Biochemist: Our target is the peptide methionine sulfoxide reductase MsrA from *Methanogenium*, an enzyme that repairs oxidized methionine. The binder is a nanobody, with residues counted straight along the chain. What are the two sequences, and how does the starting design sit?

Target: METNAGTEEMEICQITLAGGCFREIEAGLRKIPGILATVVGYTGGGEENPDYIRVSTGETGHVEAVRIAYDPTVIPLSDILDRFFCLYDPTVKEPETGSEGSQYRSAVFCHTEEDCRTTRAFIHAEEKSGNYCGPIVTEVRTAATFWPAEDCHQQYYEKMANRYRKPLF
Starting nanobody: EVQLVESGGGLVQPGGSLRLSCAASGYTVSSYSNGWYRQAPGKGREFVAAIRRSGSTIYADSVKGRFTISRDNSKNTVYLQMNSLRAEDTAVYYCAAFELRGGLTQYWGQGTQVTVSS

Predicted structure:
């Protein structure tokens, strides 16, 4: 992380979230105040230079994920997690796909040890809340190599909304 | 080397307007998310506004409807139009740029003073 000499140290943080279709997760988080940038991609598996078709086979070990840059003084990680867990059902185990698992498997990829502690504490509290019909199946993992997805996937719903706002005639 | 240079600050009466500029060099503003932060005396740095690579914008609740972030790619410059200024908008305003695709990278300007006083 590079900062200019004329400012106090500012800690912009990152977290990588997988909860099914990365287009939908990005759309649900991207405009929240404090979230400064998003990129959708593939992570968690061993295959290098994956693309959507390869990941969809279930043979790469990768999941669809959204990497997020955020300002923790505007929105803490726990609030991001609260919003994230509202975007999908975290108690549903994805059906097996291929030898390495579904691209839609859920996980939180921690970039620091504090991310992992916060995430595990959040999940524990959510399971004790009584609001879920079963245990939360979302994995808590250390961040791995992140492979940005093809440009057509980035900000998909924003791009779609802009096209539909124009007159069709 | 990436550099961000703010300008356009000054003294203005309540209800007035200012336009801040952030001239960028060493990168193309359309390739990064860009933002404005402010820091009042004795307070922490506060998010004001951001414009993402896509052009979508985010605003802090305290400035919604009064401030507008924009960019001019031909001048490699990000702007903050501040209207209906209030005493609580008094702060040093910092320009920032964020890139995430190759991992998190951030850059900050030196700041420009905005003072709203009657």
């Amino acid at each position: 992380m590079e900062t200019n000499a004329g400012t106090e140290e500012m800690e912009i943080c990152q977290i990588t979230l997988a909860g099914g279709c990365f287009r939908e997760i990005e759309a649900g988080l991207r405009k929240i105040p404090g979230i400064l940038a998003t990129v959708v991609g593939y992570t968690g598996g061993g295959e290098e230079n994956p693309d959507y078709i390869r990941v969809s086979t279930g043979e790469t070990g990768h999941v669809e994920a959204v990497r997020i840059a955020y300002d923790p003084t505007v929105i803490p990680l726990s609030d991001i997690l609260d919003r994230f867990f509202c975007l999908y059902d975290p108690t549903v185990k994805e059906p097996e796909t291929g030898s390495e698992g579904s691209q839609y498997r859920s996980a939180v990829f921690c970039h620091t040890e504090e991310d992992c502690r916060t995430t595990r504490a959040f999940i524990h509290a959510e399971e004790k809340s009584g609001n879920y019909c079963g245990p939360i199946v979302t994995e808590v993992r250390t961040a791995a190599t992140f492979w940005p997805a093809e440009d057509c996937h980035q900000q998909y719903y924003e791009k779609m909304a802009n096209r539909y706002r124009k007159p069709l005639f | 080397e990436v550099q961000l240079v703010e300008s356009g600050g000054g003294l203005v009466q309540p209800g007035g307007s200012l336009r801040l500029s952030c001239a960028a060099s060493g990168y193309t503003v359309s390739s990064y998310s860009n933002g404005w932060y402010r820091q009042a005396p004795g307070k922490g740095r506060e998010f004001v506004a951001a414009i993402r690579r896509s052009g979508s914008t985010i605003y802090a609740d305290s400035v919604k409807g009064r401030f507008t972030i924009s960019r001019d790619n031909s001048k490699n410059t990000v702007y903050l139009q501040m209207n209906s200024l209030r005493a609580e908008d008094t702060a040093v305003y910092y320009c920032a740029a964020f890139e995430l695709r190759g991992g998190l990278t951030q850059y900050w300007g030196q700041g420009t003073q905005v003072t709203v006083s009657s």

Structural biologist: All of this, poses and verdicts alike, comes from structure prediction; nothing has been measured. In the model, the nanobody's CDR3 lies over an apolar strand region of the target. L100 reaches the target's A37, T38, V39, R67, I68 and A69, while L104 meets I12, C13 and Q14. F98 touches I12 and L36, and R101 forms a salt bridge with D151. CDR2 sits by the target's R30 and E158, and in CDR1, S33 hydrogen-bonds to the backbone of L36.

Biochemist: Start with L104F, in CDR3. L104 rests against the target's I12, C13 and Q14. Does a larger apolar ring suit that spot?

Structural biologist: The mutation is predicted to be damaging, so the starting design remains the parent. The mutant has no reliable pose, so its new contacts can't be read. The ring is probably too bulky for a space that leucine fills.

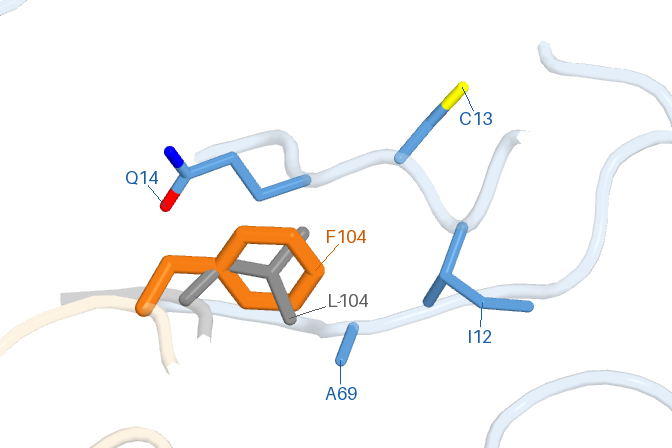
L104F, with the old side chain in gray, the new one in orange and the target's I12, C13, Q14 and A69 in blue. The close-ups each come from a single predicted structure, whose polar contacts are dashed; some don't hold up in repeat predictions, and the text doesn't count them.

Biochemist: Next is a CDR3 triple, L100K/R101E/Y107K. L100 covers the apolar strands, R101 pairs with the target's D151 and touches P148, and Y107 touches E2.

Structural biologist: This one is strongly damaging by prediction, and the parent stands. No trustworthy pose emerges. R101E probably hurts by setting a negative charge near D151, but the three mutations can't be separated.

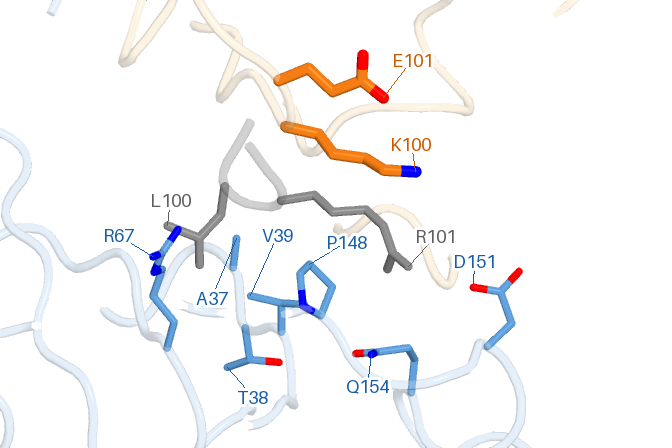
L100K and R101E laid onto the parent's pose, near the target's A37, V39, R67, P148 and D151.

Biochemist: Then S33Q/S54R/Y59E. S33 bonds to the backbone of the target's L36, and S54 in CDR2 hydrogen-bonds to R30 and E158. Y59 has no steady contact.

Structural biologist: The mutant ranks far lower, and the parent is unchanged. Its pose is too uncertain to show replacement contacts. Two small serines became much larger side chains, which may crowd the interface, though the blame can't be divided.

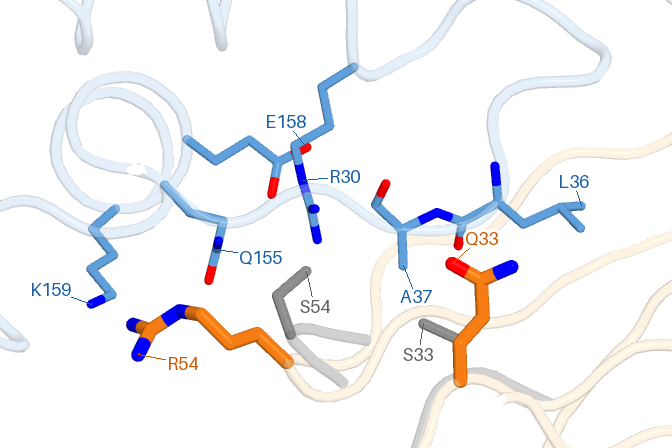
S33Q and S54R laid onto the parent's pose, near the target's R30, L36, Q155 and E158.

Biochemist: L100M is a gentler test. L100 lies on A37, T38, V39, R67, I68 and A69 of the target, and its backbone hydrogen-bonds to R67. Methionine is also apolar.

Structural biologist: Even so, it is a predicted loss, and the parent stays. The model gives no dependable pose. Methionine's longer, more flexible chain probably fills this site less well than leucine.

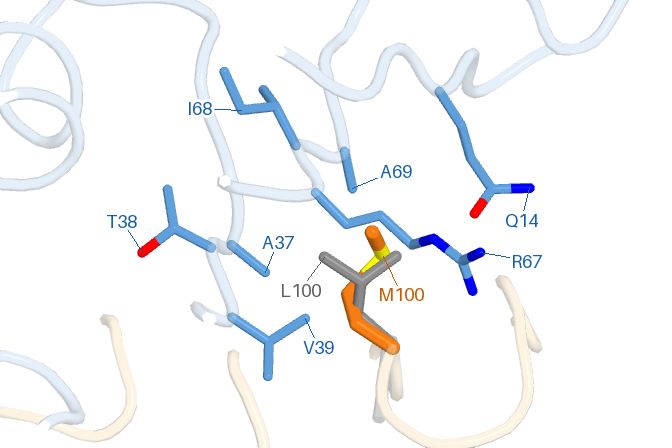
L100M, with the target's Q14, A37, T38, V39, R67, I68 and A69.

Biochemist: Now S54A alone. This removes the hydroxyl that bonds to the target's R30 and E158.

Structural biologist: The mutation is predicted to be advantageous, and the mutant becomes the new parent. A54 rests on the target's Q155 and E158. Nearby, R52 adds a bond to the backbone of I32 and is no longer held close to the like-charged R30. R53 takes over the salt bridge to D151 as R101 gives it up. A small, apolar side chain seems to suit this spot, despite the lost hydrogen bonds.

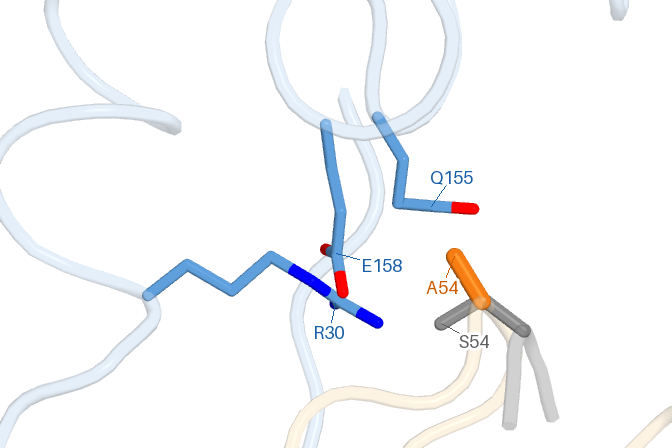
S54A, with the target's R30, Q155 and E158.

Biochemist: On that parent, consider F98R/G103R/Q106V. F98 touches the target's I12 and L36, and G103 only grazes R67. Q106 bonds to the backbone of M10 and touches I12.

Structural biologist: It is a large predicted loss, so the S54A parent is kept. The pose can't be relied on. F98R likely costs most where a charge replaces an aromatic ring beside apolar residues, but the group doesn't isolate it.

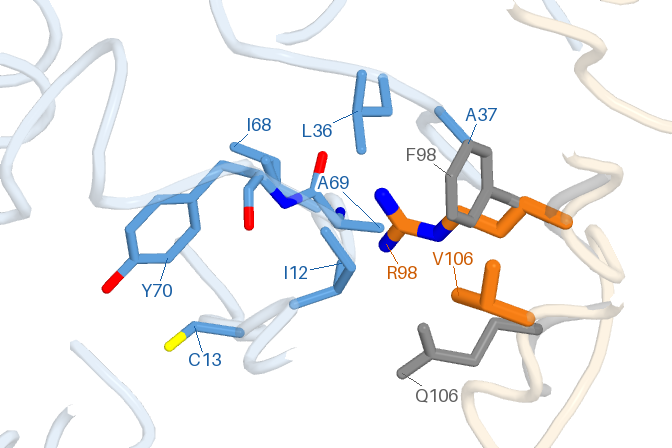
F98R and Q106V laid onto the parent's pose, near the target's I12, L36, A37 and A69.

Biochemist: What about A54Y/I58E/L100Y? A54 sits on the target's Q155 and E158, I58 on P33, and L100 on the apolar strands.

Structural biologist: The mutant ranks far lower, and the parent doesn't change. Again, no pose is clear enough to read. Tyrosine is much bulkier than alanine or leucine, so crowding at 54 and 100 is a fair guess, with I58E's share unknown.

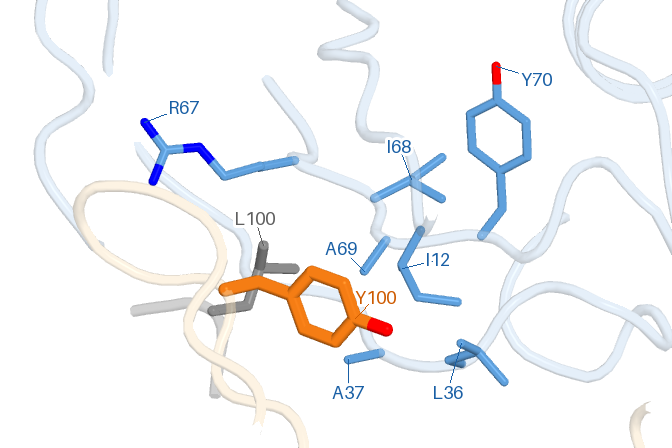
L100Y laid onto the parent's pose, near the target's I12, L36, A37, R67, I68 and A69.

Biochemist: R52F/R53P removes two positive charges from CDR2. R52 bonds to the backbone of the target's R30, I32 and I35 and also lies on R30, K31 and L36. R53 pairs with D151.

Structural biologist: Together they are a large predicted gain, and this mutant becomes the parent. F52 now covers R30, I35, L36 and A37, while P53 only brushes Q155. S33 also reaches A37, and the backbones of A54 and G55 bond to N162 and E158. The aromatic ring probably suits the apolar surface better than arginine did, though P53's share is unresolved.

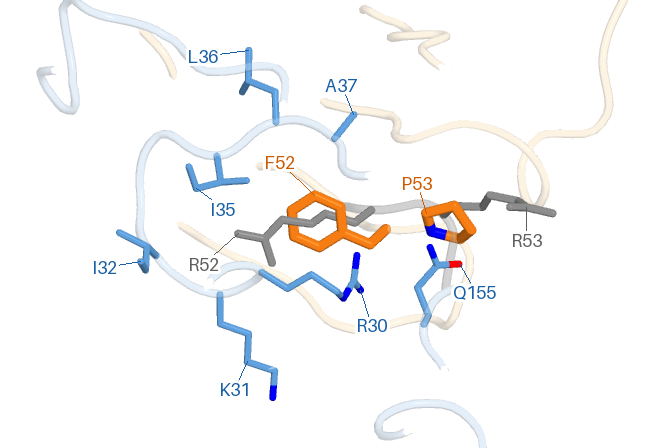
R52F and R53P, with the target's R30, I35, L36, A37 and Q155.

Biochemist: Back to CDR3 with L104Y. In this parent, L104 touches the target's I12 and Q14.

Structural biologist: The mutation is predicted to be strongly damaging, and the parent holds. Y104 still meets I12 and Q14, and it adds M1 and A69, so the contacts alone don't explain the size of the loss. Tyrosine's bulk and polar hydroxyl may fit this site poorly.

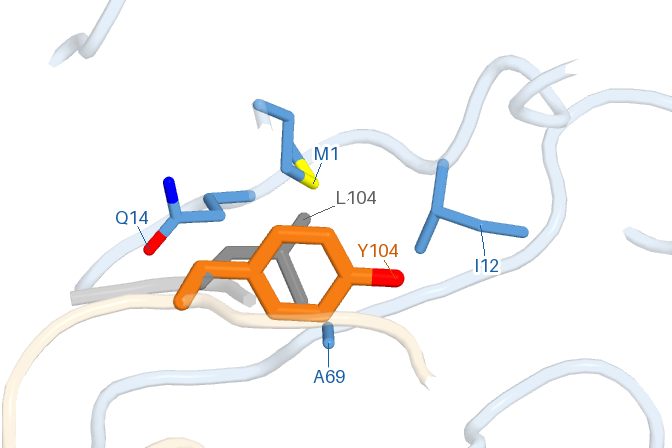
L104Y, with the target's M1, I12, Q14 and A69.

Biochemist: F52L/L100I/G102T is mostly conservative. F52 covers R30, I35, L36 and A37 of the target, and L100 the apolar strands plus Q14. G102 just grazes R67.

Structural biologist: Conservative or not, it ranks far lower, and the parent remains. L52 keeps only R30. I100 loses Q14 but holds the other contacts, and T102 still just grazes R67. The backbone bonds from A54, G55 and S56 to the target's helices disappear. Leucine probably can't cover what the ring did, although the three mutations came together.

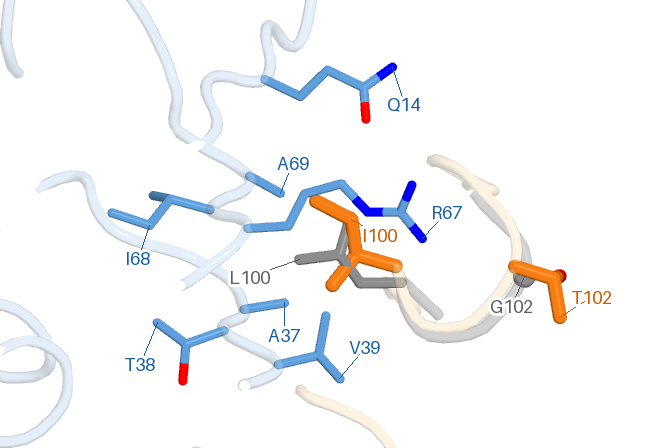
L100I and G102T, with the target's Q14, A37, T38, V39, R67, I68 and A69.

Biochemist: Now I58N alone, at the edge of CDR2. I58 touches the target's K31.

Structural biologist: This mutation is tolerated, ranking about level with the parent, which is retained. N58 hydrogen-bonds to the backbone of K31 and I32. A polar contact has replaced an apolar one, probably at little net cost.

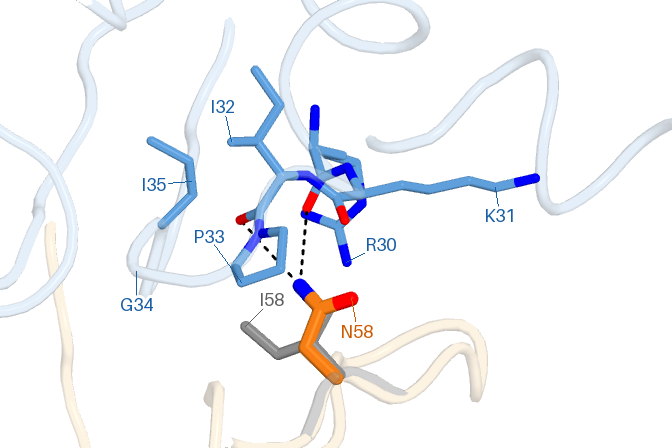
I58N, with the target's R30, K31, I32, P33, G34 and I35.

Biochemist: How does F52D/L100K/Q106M fare? It changes the CDR2 ring over R30, I35, L36 and A37, the leucine on the apolar strands, and Q106, which bonds to the backbone of M10 and touches I12.

Structural biologist: Very badly: it is a large predicted loss, and the parent stays in place. No firm pose is available. Charges at 52 and 100 are likely poor partners for apolar residues, though the effect of each mutation is hidden.

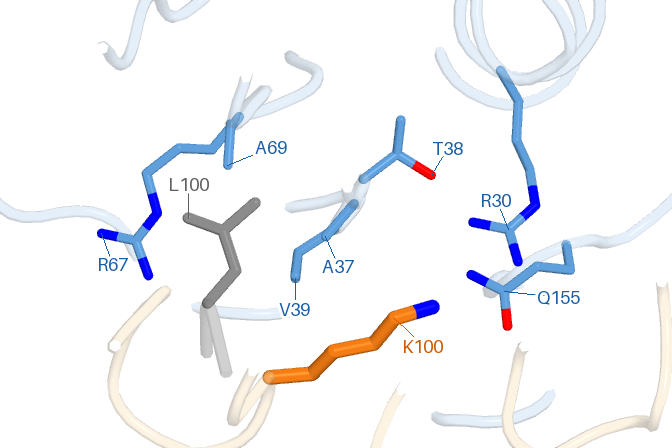
L100K, with the target's R30, A37, T38, V39, R67, A69 and Q155.

Biochemist: S33H/L100M/L104Q touches three contact positions. S33 bonds to the backbone of the target's L36 and meets A37, while L100 and L104 supply apolar contacts.

Structural biologist: The mutant ranks far lower, leaving the parent as it was. The pose is too uncertain to interpret. L100M was damaging alone, and the polar glutamine may also suit the surroundings of I12 poorly.

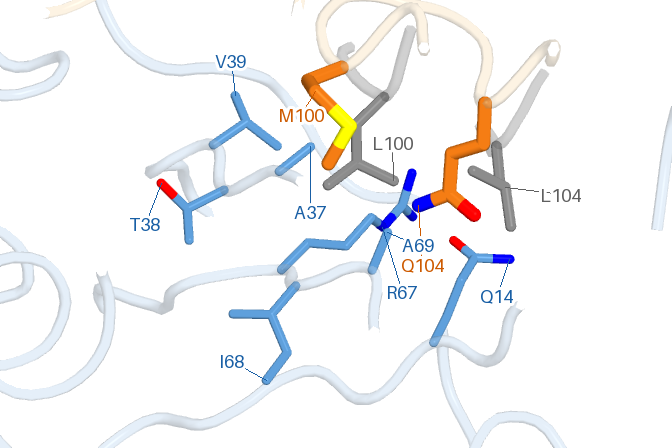
L100M and L104Q laid onto the parent's pose, near the target's Q14, A37, V39, R67 and A69.

Biochemist: Y32I/I58N/Q106V brings back I58N. Y32 has no steady contact, I58 touches the target's K31, and Q106 bonds to the backbone of M10 and touches I12.

Structural biologist: The trio is predicted to be advantageous and becomes the parent. I32 still has no steady contact, and N58 only skims the loop from I32 to I35. V106 loses the bond to M10 but keeps I12. Nearby, R101 reaches V39 and L104 regains C13. I58N was about neutral alone, so it probably isn't the whole story, but credit between the mutations stays open.

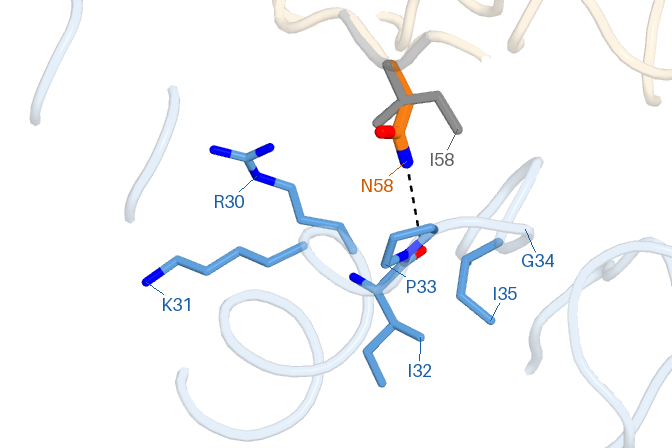
I58N, with the target's R30, K31, I32, P33, G34 and I35.

Biochemist: G102R puts a large positive side chain where glycine only grazes the target's R67. What happens?

Structural biologist: Little changes. The mutation is tolerated, and the parent is kept. R102 makes the same slight contact with R67, so this position probably contributes little to the interface.

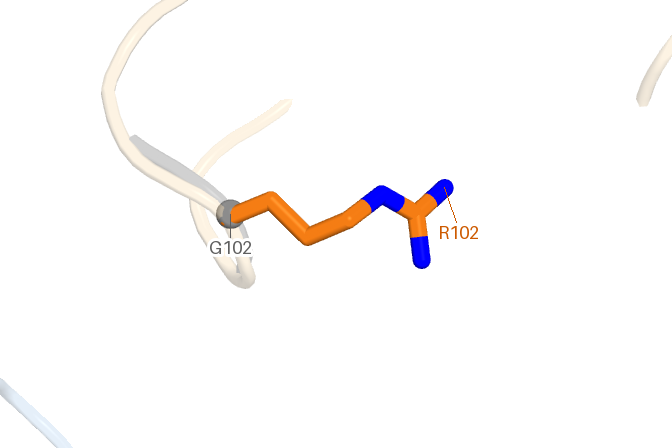
G102R, with no target residue close enough to be drawn.

Biochemist: L104V trims the side chain that meets the target's I12, C13 and Q14.

Structural biologist: It is a predicted loss, and the parent stays. V104 keeps I12 and Q14 and gains A69, but loses C13. R101 also lets go of V39 and P148, while N58 gains a bond to the backbone of R30. Valine is probably too small to fill leucine's place.

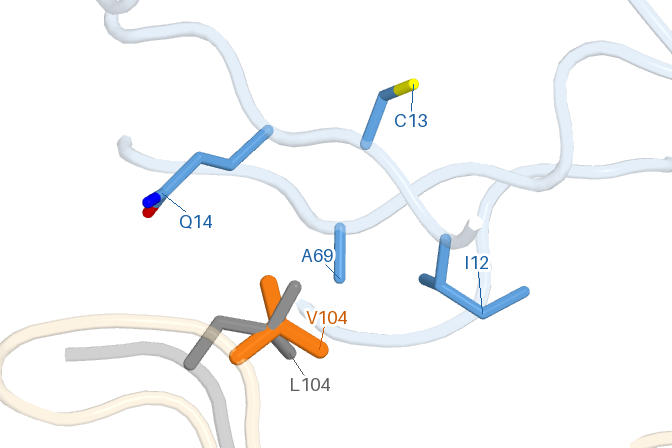
L104V, with the target's I12, C13, Q14 and A69.

Biochemist: And F52V, which tests the CDR2 ring by itself? F52 covers the target's R30, I35, L36 and A37.

Structural biologist: It is strongly damaging by prediction, and the parent is not replaced. V52 touches only R30. P53 loses Q155, and S56 loses its hydrogen bond to R30. Valine is probably too small to span the patch.

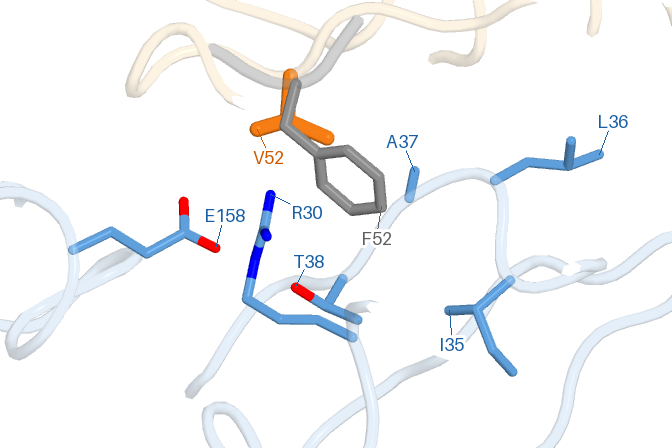
F52V, with the target's R30, I35, L36, A37, T38 and E158.

Biochemist: Which design is best overall?

Structural biologist: The Y32I/I58N/Q106V mutant, which also carries S54A and R52F/R53P. It is predicted to rank far above the starting design.

Final nanobody: EVQLVESGGGLVQPGGSLRLSCAASGYTVSSISNGWYRQAPGKGREFVAAIFPAGSTNYADSVKGRFTISRDNSKNTVYLQMNSLRAEDTAVYYCAAFELRGGLTVYWGQGTQVTVSS

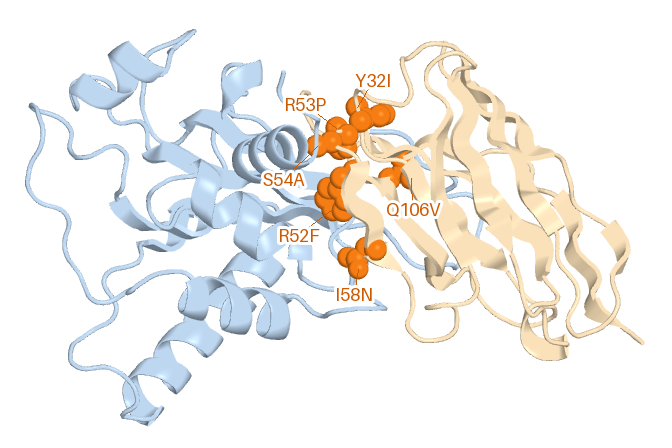
The whole final complex, with the target in pale blue, the nanobody in pale orange and the side chains that differ from the start as orange spheres.

Biochemist: So what does this target want from a binder?

Structural biologist: The predictions favor apolar side chains of the right size. Leucine at 104 is the clearest case: phenylalanine, tyrosine and valine each lose alone. Leucine is also favored at 100, where methionine loses alone; lysine, tyrosine and isoleucine appear only in losing groups. At 52, phenylalanine covers R30, I35, L36 and A37, and valine alone is a large loss.

Biochemist: And the smaller or polar positions?

Structural biologist: Alanine at 54 is favored over serine, while larger side chains there were tried only in losing groups. Keeping S33, which bonds to the backbone of L36, and R101, which pairs with D151, looks sensible, as does an aromatic F98. Their replacements also failed only in groups. Valine at 106 belongs to a winning trio, but its own value is unproven. Positions 58 and 102 look more forgiving: I58N and G102R are each about neutral alone.

Biochemist: What should a designer avoid?

Structural biologist: Charges facing the apolar strands, a negative charge near D151, and side chains at 104 that are larger or smaller than leucine. The first two warnings rest on grouped mutations, so they are less certain than the third.